# Reshaping a nanobody against the Acinetobacter LprI domain protein

A lone phenylalanine, set in a helix among leucines and acidic residues, marks the site considered here. It belongs to the lysozyme inhibitor LprI N-terminal domain-containing protein of Acinetobacter, and the sequence shown may be one domain of that protein.

Target sequence: MKKAFVLIGLFISSHCFATYNQDFEKEYLRILDGSTEKLLKEHEFNESYKGQELSEAEWKEAKKIQCDGMKAEFAFYQLVTSRFDEFVAYQKQNNLEMVYDESRYIQEFTNLKKMMSDPENECN

Starting nanobody (VHH): QLQLVESGGGLVQAGGSLRLSCTASGYTFFMGWFRQGPGKEREFVAYIHASGKSTYYADSVKGRFTISRDNAKNTLYLQMNSLKSEDTAVYYCAARRGFSDREDVWGKGTRVTVSS

Residues are numbered sequentially along each chain. All structures and effects on binding come from computation rather than experiment. Each design makes one substitution in the template, meaning the best design so far, and is compared with it.

## 1. What does F99M do to the starting nanobody?

F99M outperforms the start in silico and becomes the template. The binder's F99 rests against target S35, E73 and F76, and methionine keeps these neighbors while also reaching Y77. A flexible chain may fit between the helices better than a rigid ring. Elsewhere, binder R42 gains a salt bridge to target E47, binder Y47 meets L39, and binder Y56 hydrogen-bonds to D33.

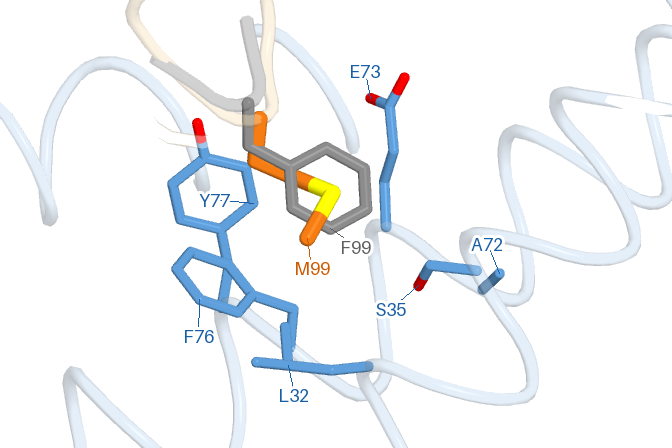
F99M, with the old side chain in gray, the new one in orange, and target S35, E73, F76 and Y77 in blue. Only one of the repeated predictions is pictured each time, with dashes for its possible hydrogen bonds; the description keeps to bonds found in a majority of the models.

## 2. What happens when Y56F removes a hydroxyl?

Y56F is predicted to stabilize the complex, and it is kept. The binder's tyrosine hydrogen-bonds to the side chain and backbone of target D33. Phenylalanine gives up that bonding but still lies against D33 and T36. The hydroxyl may cost more to strip of water than its bonds repay.

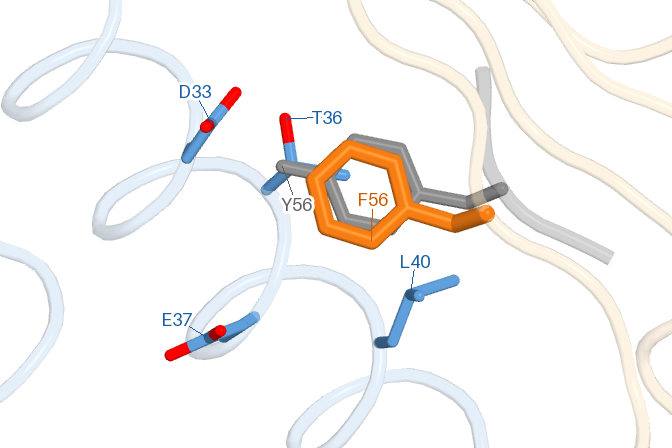
Y56F beside target D33, T36, E37 and L40.

## 3. How does the smaller side chain of Y47N fare?

Y47N underperforms badly in silico, so the template stands. Binder Y47 spans target T36, L39 and L40, whereas asparagine reaches only T36. Binder D104 also loses its hold on target H43. A short amide probably leaves the leucines without a nonpolar partner.

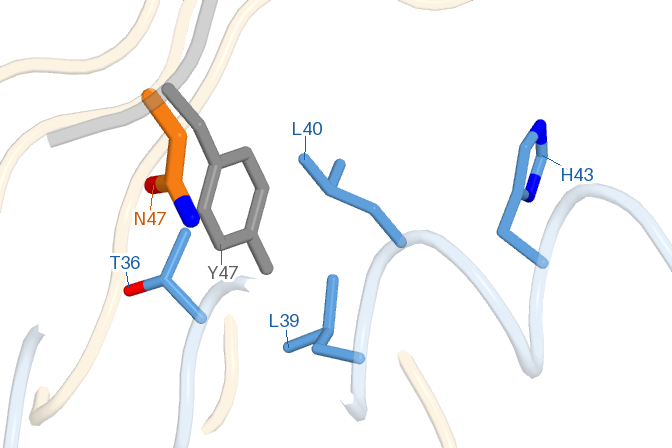
Y47N with target T36, L39, L40 and H43.

## 4. What comes of trading a ring for an acid in F30D?

F30D is expected to help and joins the template. Binder F30 sits against target L39, while aspartate only grazes T36. Elsewhere, binder S51 gains a hydrogen bond to target Y90 and contact with N94, and binder K53 also bonds to N94. The salt bridge from binder R96 to target E42 is lost. Since the aspartate itself does so little, the benefit may come from the binder settling differently.

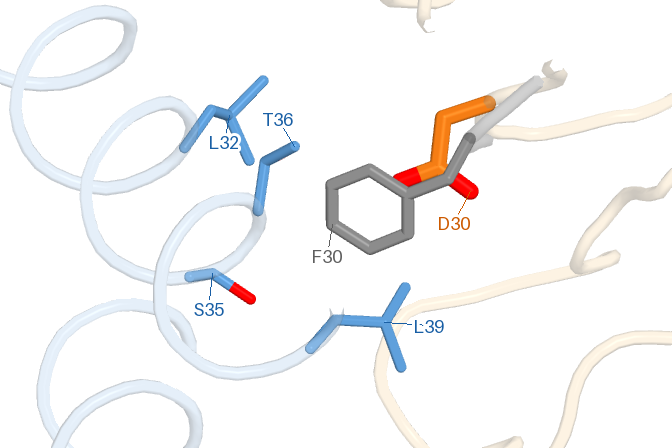
F30D near target L32, S35, T36 and L39.

## 5. Does D104Y change the predicted binding?

D104Y performs about like the template in silico and is not adopted. Binder D104 touches and hydrogen-bonds to target H43, while tyrosine leans on L39 instead. The polar and nonpolar contacts seem to be worth about the same.

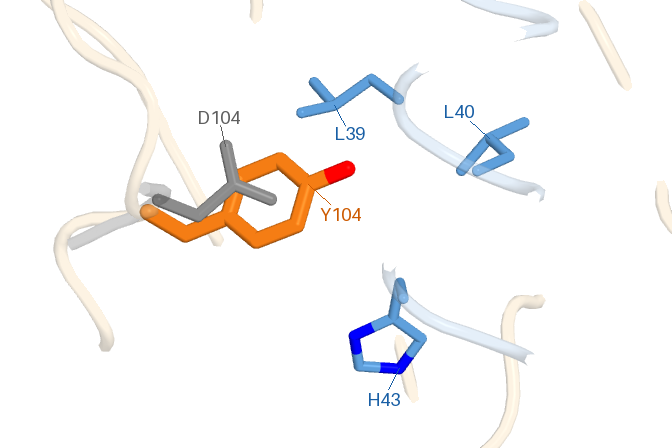
D104Y alongside target L39, L40 and H43.

## 6. What does the larger ring of F29W bring?

F29W leaves predicted stability essentially unchanged, and the binder keeps F29. Either ring contacts target L32 and F76. There appears to be room for tryptophan, but it finds no new partner.

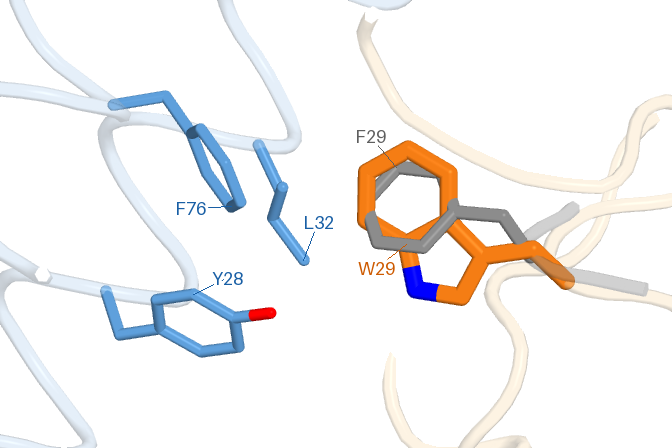
F29W with target Y28, L32 and F76.

## 7. How does K53R, which keeps the charge, compare?

K53R is predicted to destabilize the complex greatly and is dropped. Binder K53 lies along target E25 and L29, forms a salt bridge with E25 and hydrogen-bonds to N94. Arginine retains only the salt bridge, and binder S51 loses target Y90 and N94. Charge alone seems insufficient, perhaps because arginine's broad tip fits poorly where lysine's compact one sits.

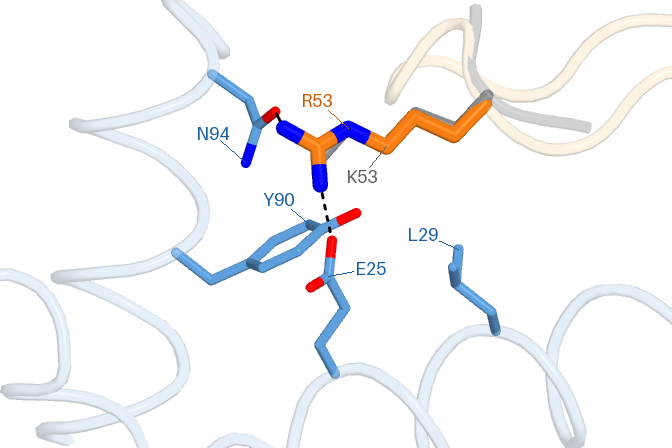
K53R among target E25, L29, Y90 and N94.

## 8. What is the effect of the amide in F56N?

F56N is expected to hurt severely, so it is set aside. Binder F56 covers target D33 and T36, but the asparagine design cannot be placed reliably on the target. Loss of the ring's surface is a plausible cause, though there are no new contacts to check it against.

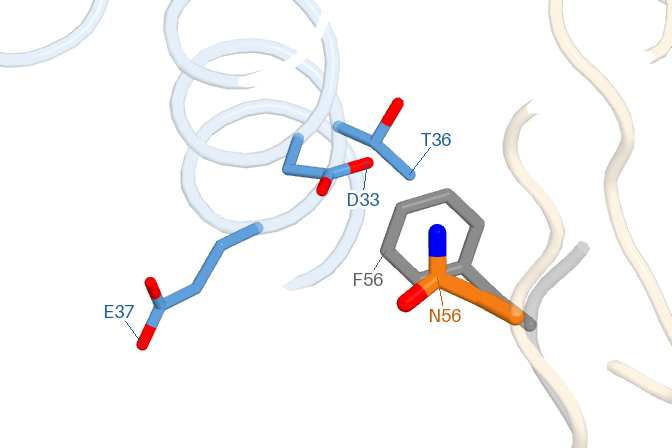
F56N with target D33, T36 and E37.

## 9. And what about the branched side chain of F56T?

F56T also falls far below the template in silico and is discarded. No dependable binding arrangement emerges. Threonine, like asparagine, is probably too small to replace the ring over target D33 and T36.

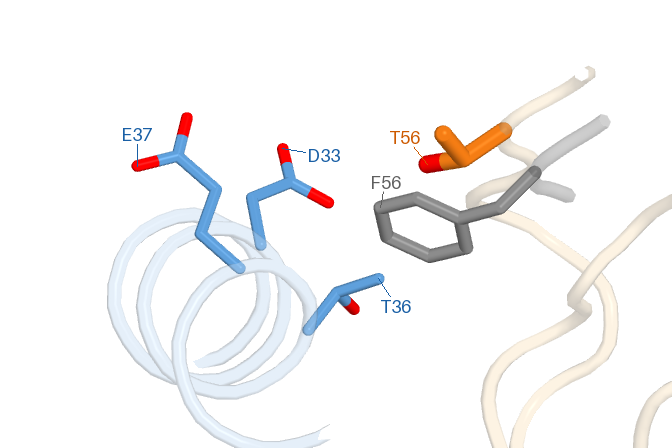
F56T near target D33, T36 and E37.

## 10. How does the complex respond to H49N?

A large destabilization is predicted for H49N, and histidine stays. Binder H49 nestles against target L32 and D33 and hydrogen-bonds to T36. With asparagine, the binder's placement is uncertain. An amide can mimic some of histidine's hydrogen bonding, but it may lack the reach and flat surface used here.

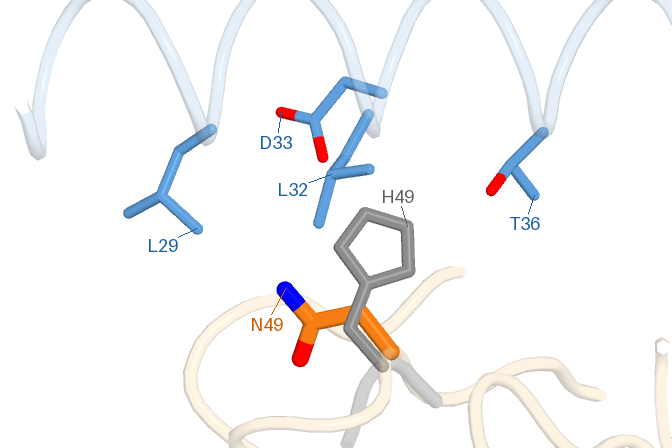
H49N laid onto the template's pose, with target L29, L32, D33 and T36.

## 11. What follows when A50F adds a ring?

A50F underperforms in silico and is not carried forward. Binder A50 touches target L96, and phenylalanine adds N94, but the binder shifts. Its Y27 leaves target V99 for L96 and the backbone of E97, its F29 also meets L96, and its S51 loses Y90 and N94. The new contacts apparently do not make up for the displaced ones.

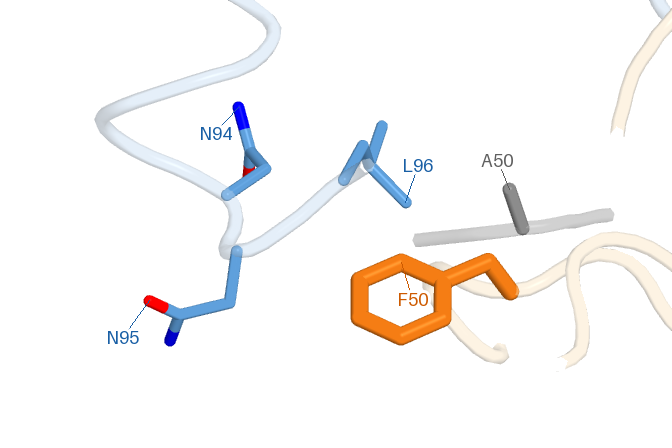
A50F beside target N94, N95 and L96.

## 12. What does removing a charge with R96M do?

R96M is expected to hurt a great deal, so the template keeps arginine. Both side chains contact target L39, and the local contacts do not explain the result. Farther away, binder Y27 loses target V99 and binder F29 loses L32, which hints that arginine helps position the loop carrying them.

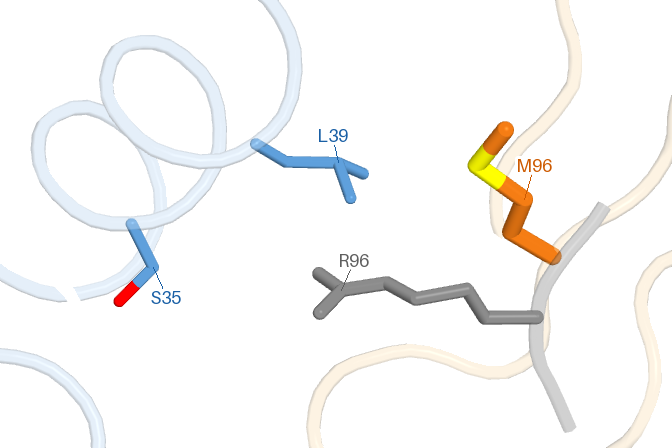
R96M with target S35 and L39.

## 13. How does S100N, one polar group for another, turn out?

S100N is predicted to destabilize the complex and is left out. Binder S100 hydrogen-bonds to target Y77 and E108, while asparagine bonds only to E108. The short hydroxyl probably has the better geometry for bridging them.

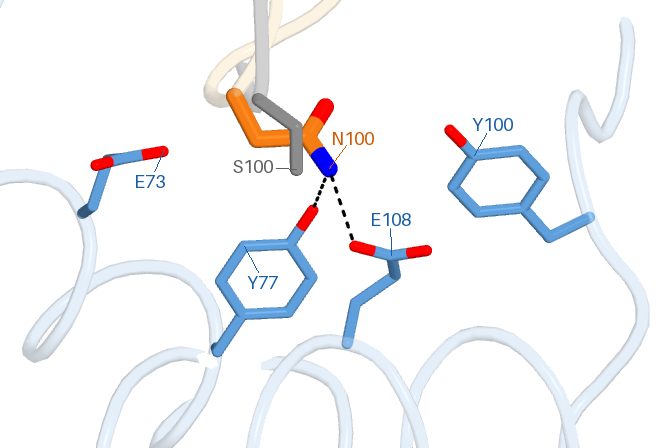
Binder S100N among target E73, Y77, Y100 and E108.

## 14. What happens when F56Y puts tyrosine into the current template?

F56Y underperforms by a wide margin in silico, and F56 remains. Tyrosine keeps the contacts with target D33 and T36 and again hydrogen-bonds to D33. Binder S51 moves its packing from target N94 to Y90, and binder N71 meets L96. These changes do not account for so large a loss, but the direction agrees with design 2.

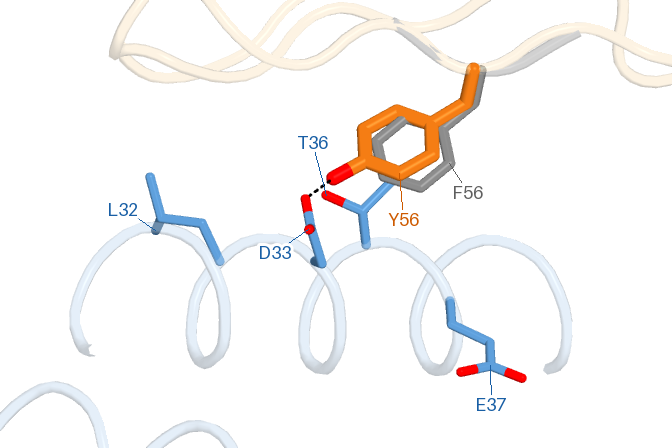
F56Y next to target L32, D33, T36 and E37.

## 15. What does losing a hydroxyl mean in Y27F?

Y27F is expected to hurt, and the tyrosine is retained. Binder Y27 touches E97 and V99 in a target loop, while phenylalanine touches only E97. Here the hydroxyl may supply useful reach or help orient the ring.

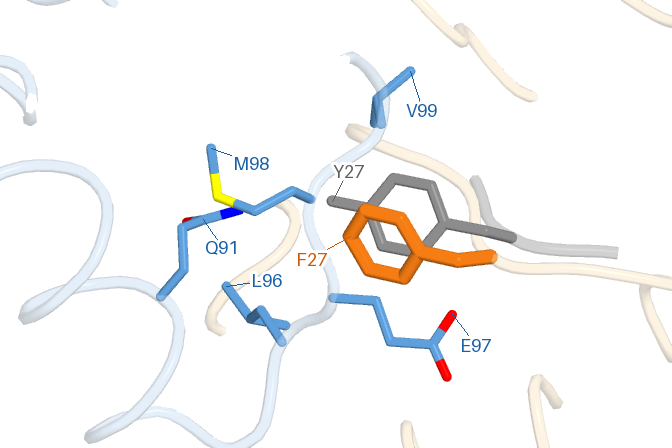
Y27F with target L96, E97, M98 and V99.

## 16. How does the longer aromatic of H49Y perform?

H49Y is predicted to destabilize the complex sharply and is rejected. Histidine's fit against target L32, D33 and T36 gives way to a design with no trustworthy placement. Since both a smaller and a larger residue fare poorly, this spot seems to depend on histidine's size and bonding geometry together.

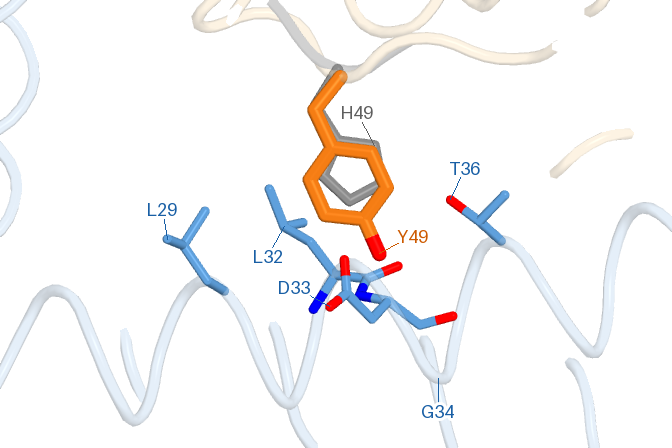
H49Y overlaid on the template's pose, with target L32, D33, G34 and T36.

## 17. What does a longer, polar side chain do in A50Q?

A50Q outperforms the template in silico and replaces it. Glutamine keeps alanine's contact with target L96, and binder H49 gains a hydrogen bond to the backbone of target L32. Binder Y27 loses target E97, and binder S51 no longer rests on N94. The contacts explain the gain only partly, but the comparison with A50F suggests that a flexible chain is easier to house here than a rigid ring.

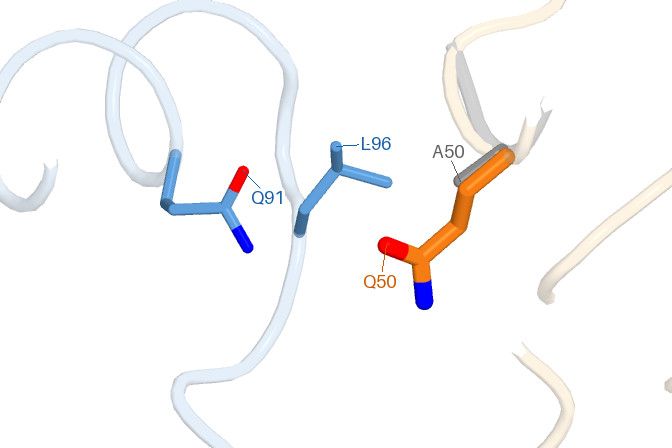
A50Q beside target Q91 and L96.

## Which design comes out best?

Design 17, which carries F30D+A50Q+Y56F+F99M, far outperforms the start in silico, and its interface is predicted with confidence.

Final sequence: QLQLVESGGGLVQAGGSLRLSCTASGYTFDMGWFRQGPGKEREFVAYIHQSGKSTFYADSVKGRFTISRDNAKNTLYLQMNSLKSEDTAVYYCAARRGMSDREDVWGKGTRVTVSS

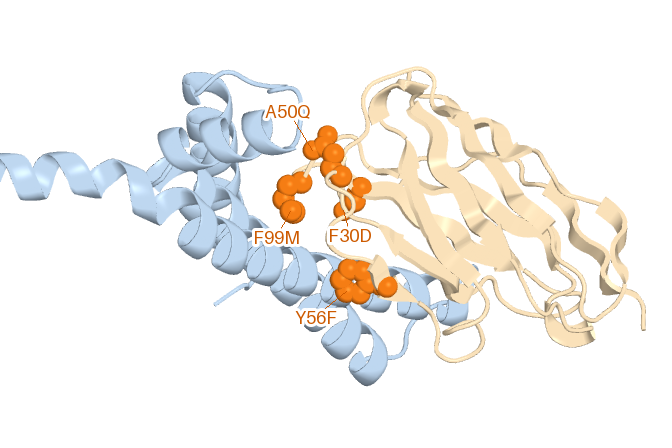
The whole final complex, with the target in pale blue, the binder in pale orange and the side chains of F30D+A50Q+Y56F+F99M as orange spheres.

## What does this target want from a binder?

The predictions favor rings along the helical stretch from target L32 to L40: binder Y47 over T36 and L39, F56 over D33 and T36, and H49 bonding to L32 and T36. Binder position 29 accepts phenylalanine or tryptophan against target L32. Flexible side chains are preferred at two other spots, with binder M99 against target F76 and Y77, and binder Q50 against L96.

Around this core, the favored polar residues have specific shapes. Binder K53 links target E25 and N94, and the small S100 bonds to target E73, Y77 and E108. The binder also does better in silico with R96 than methionine, with Y27 than phenylalanine, and with D30 than phenylalanine.

In the binder, the predictions argue against small polar replacements at 47 and 56, tyrosine at 56, asparagine or tyrosine at 49, and phenylalanine at 50. They also discourage treating similar residues as interchangeable, since K53R keeps its charge and S100N stays polar, yet both are expected to hurt.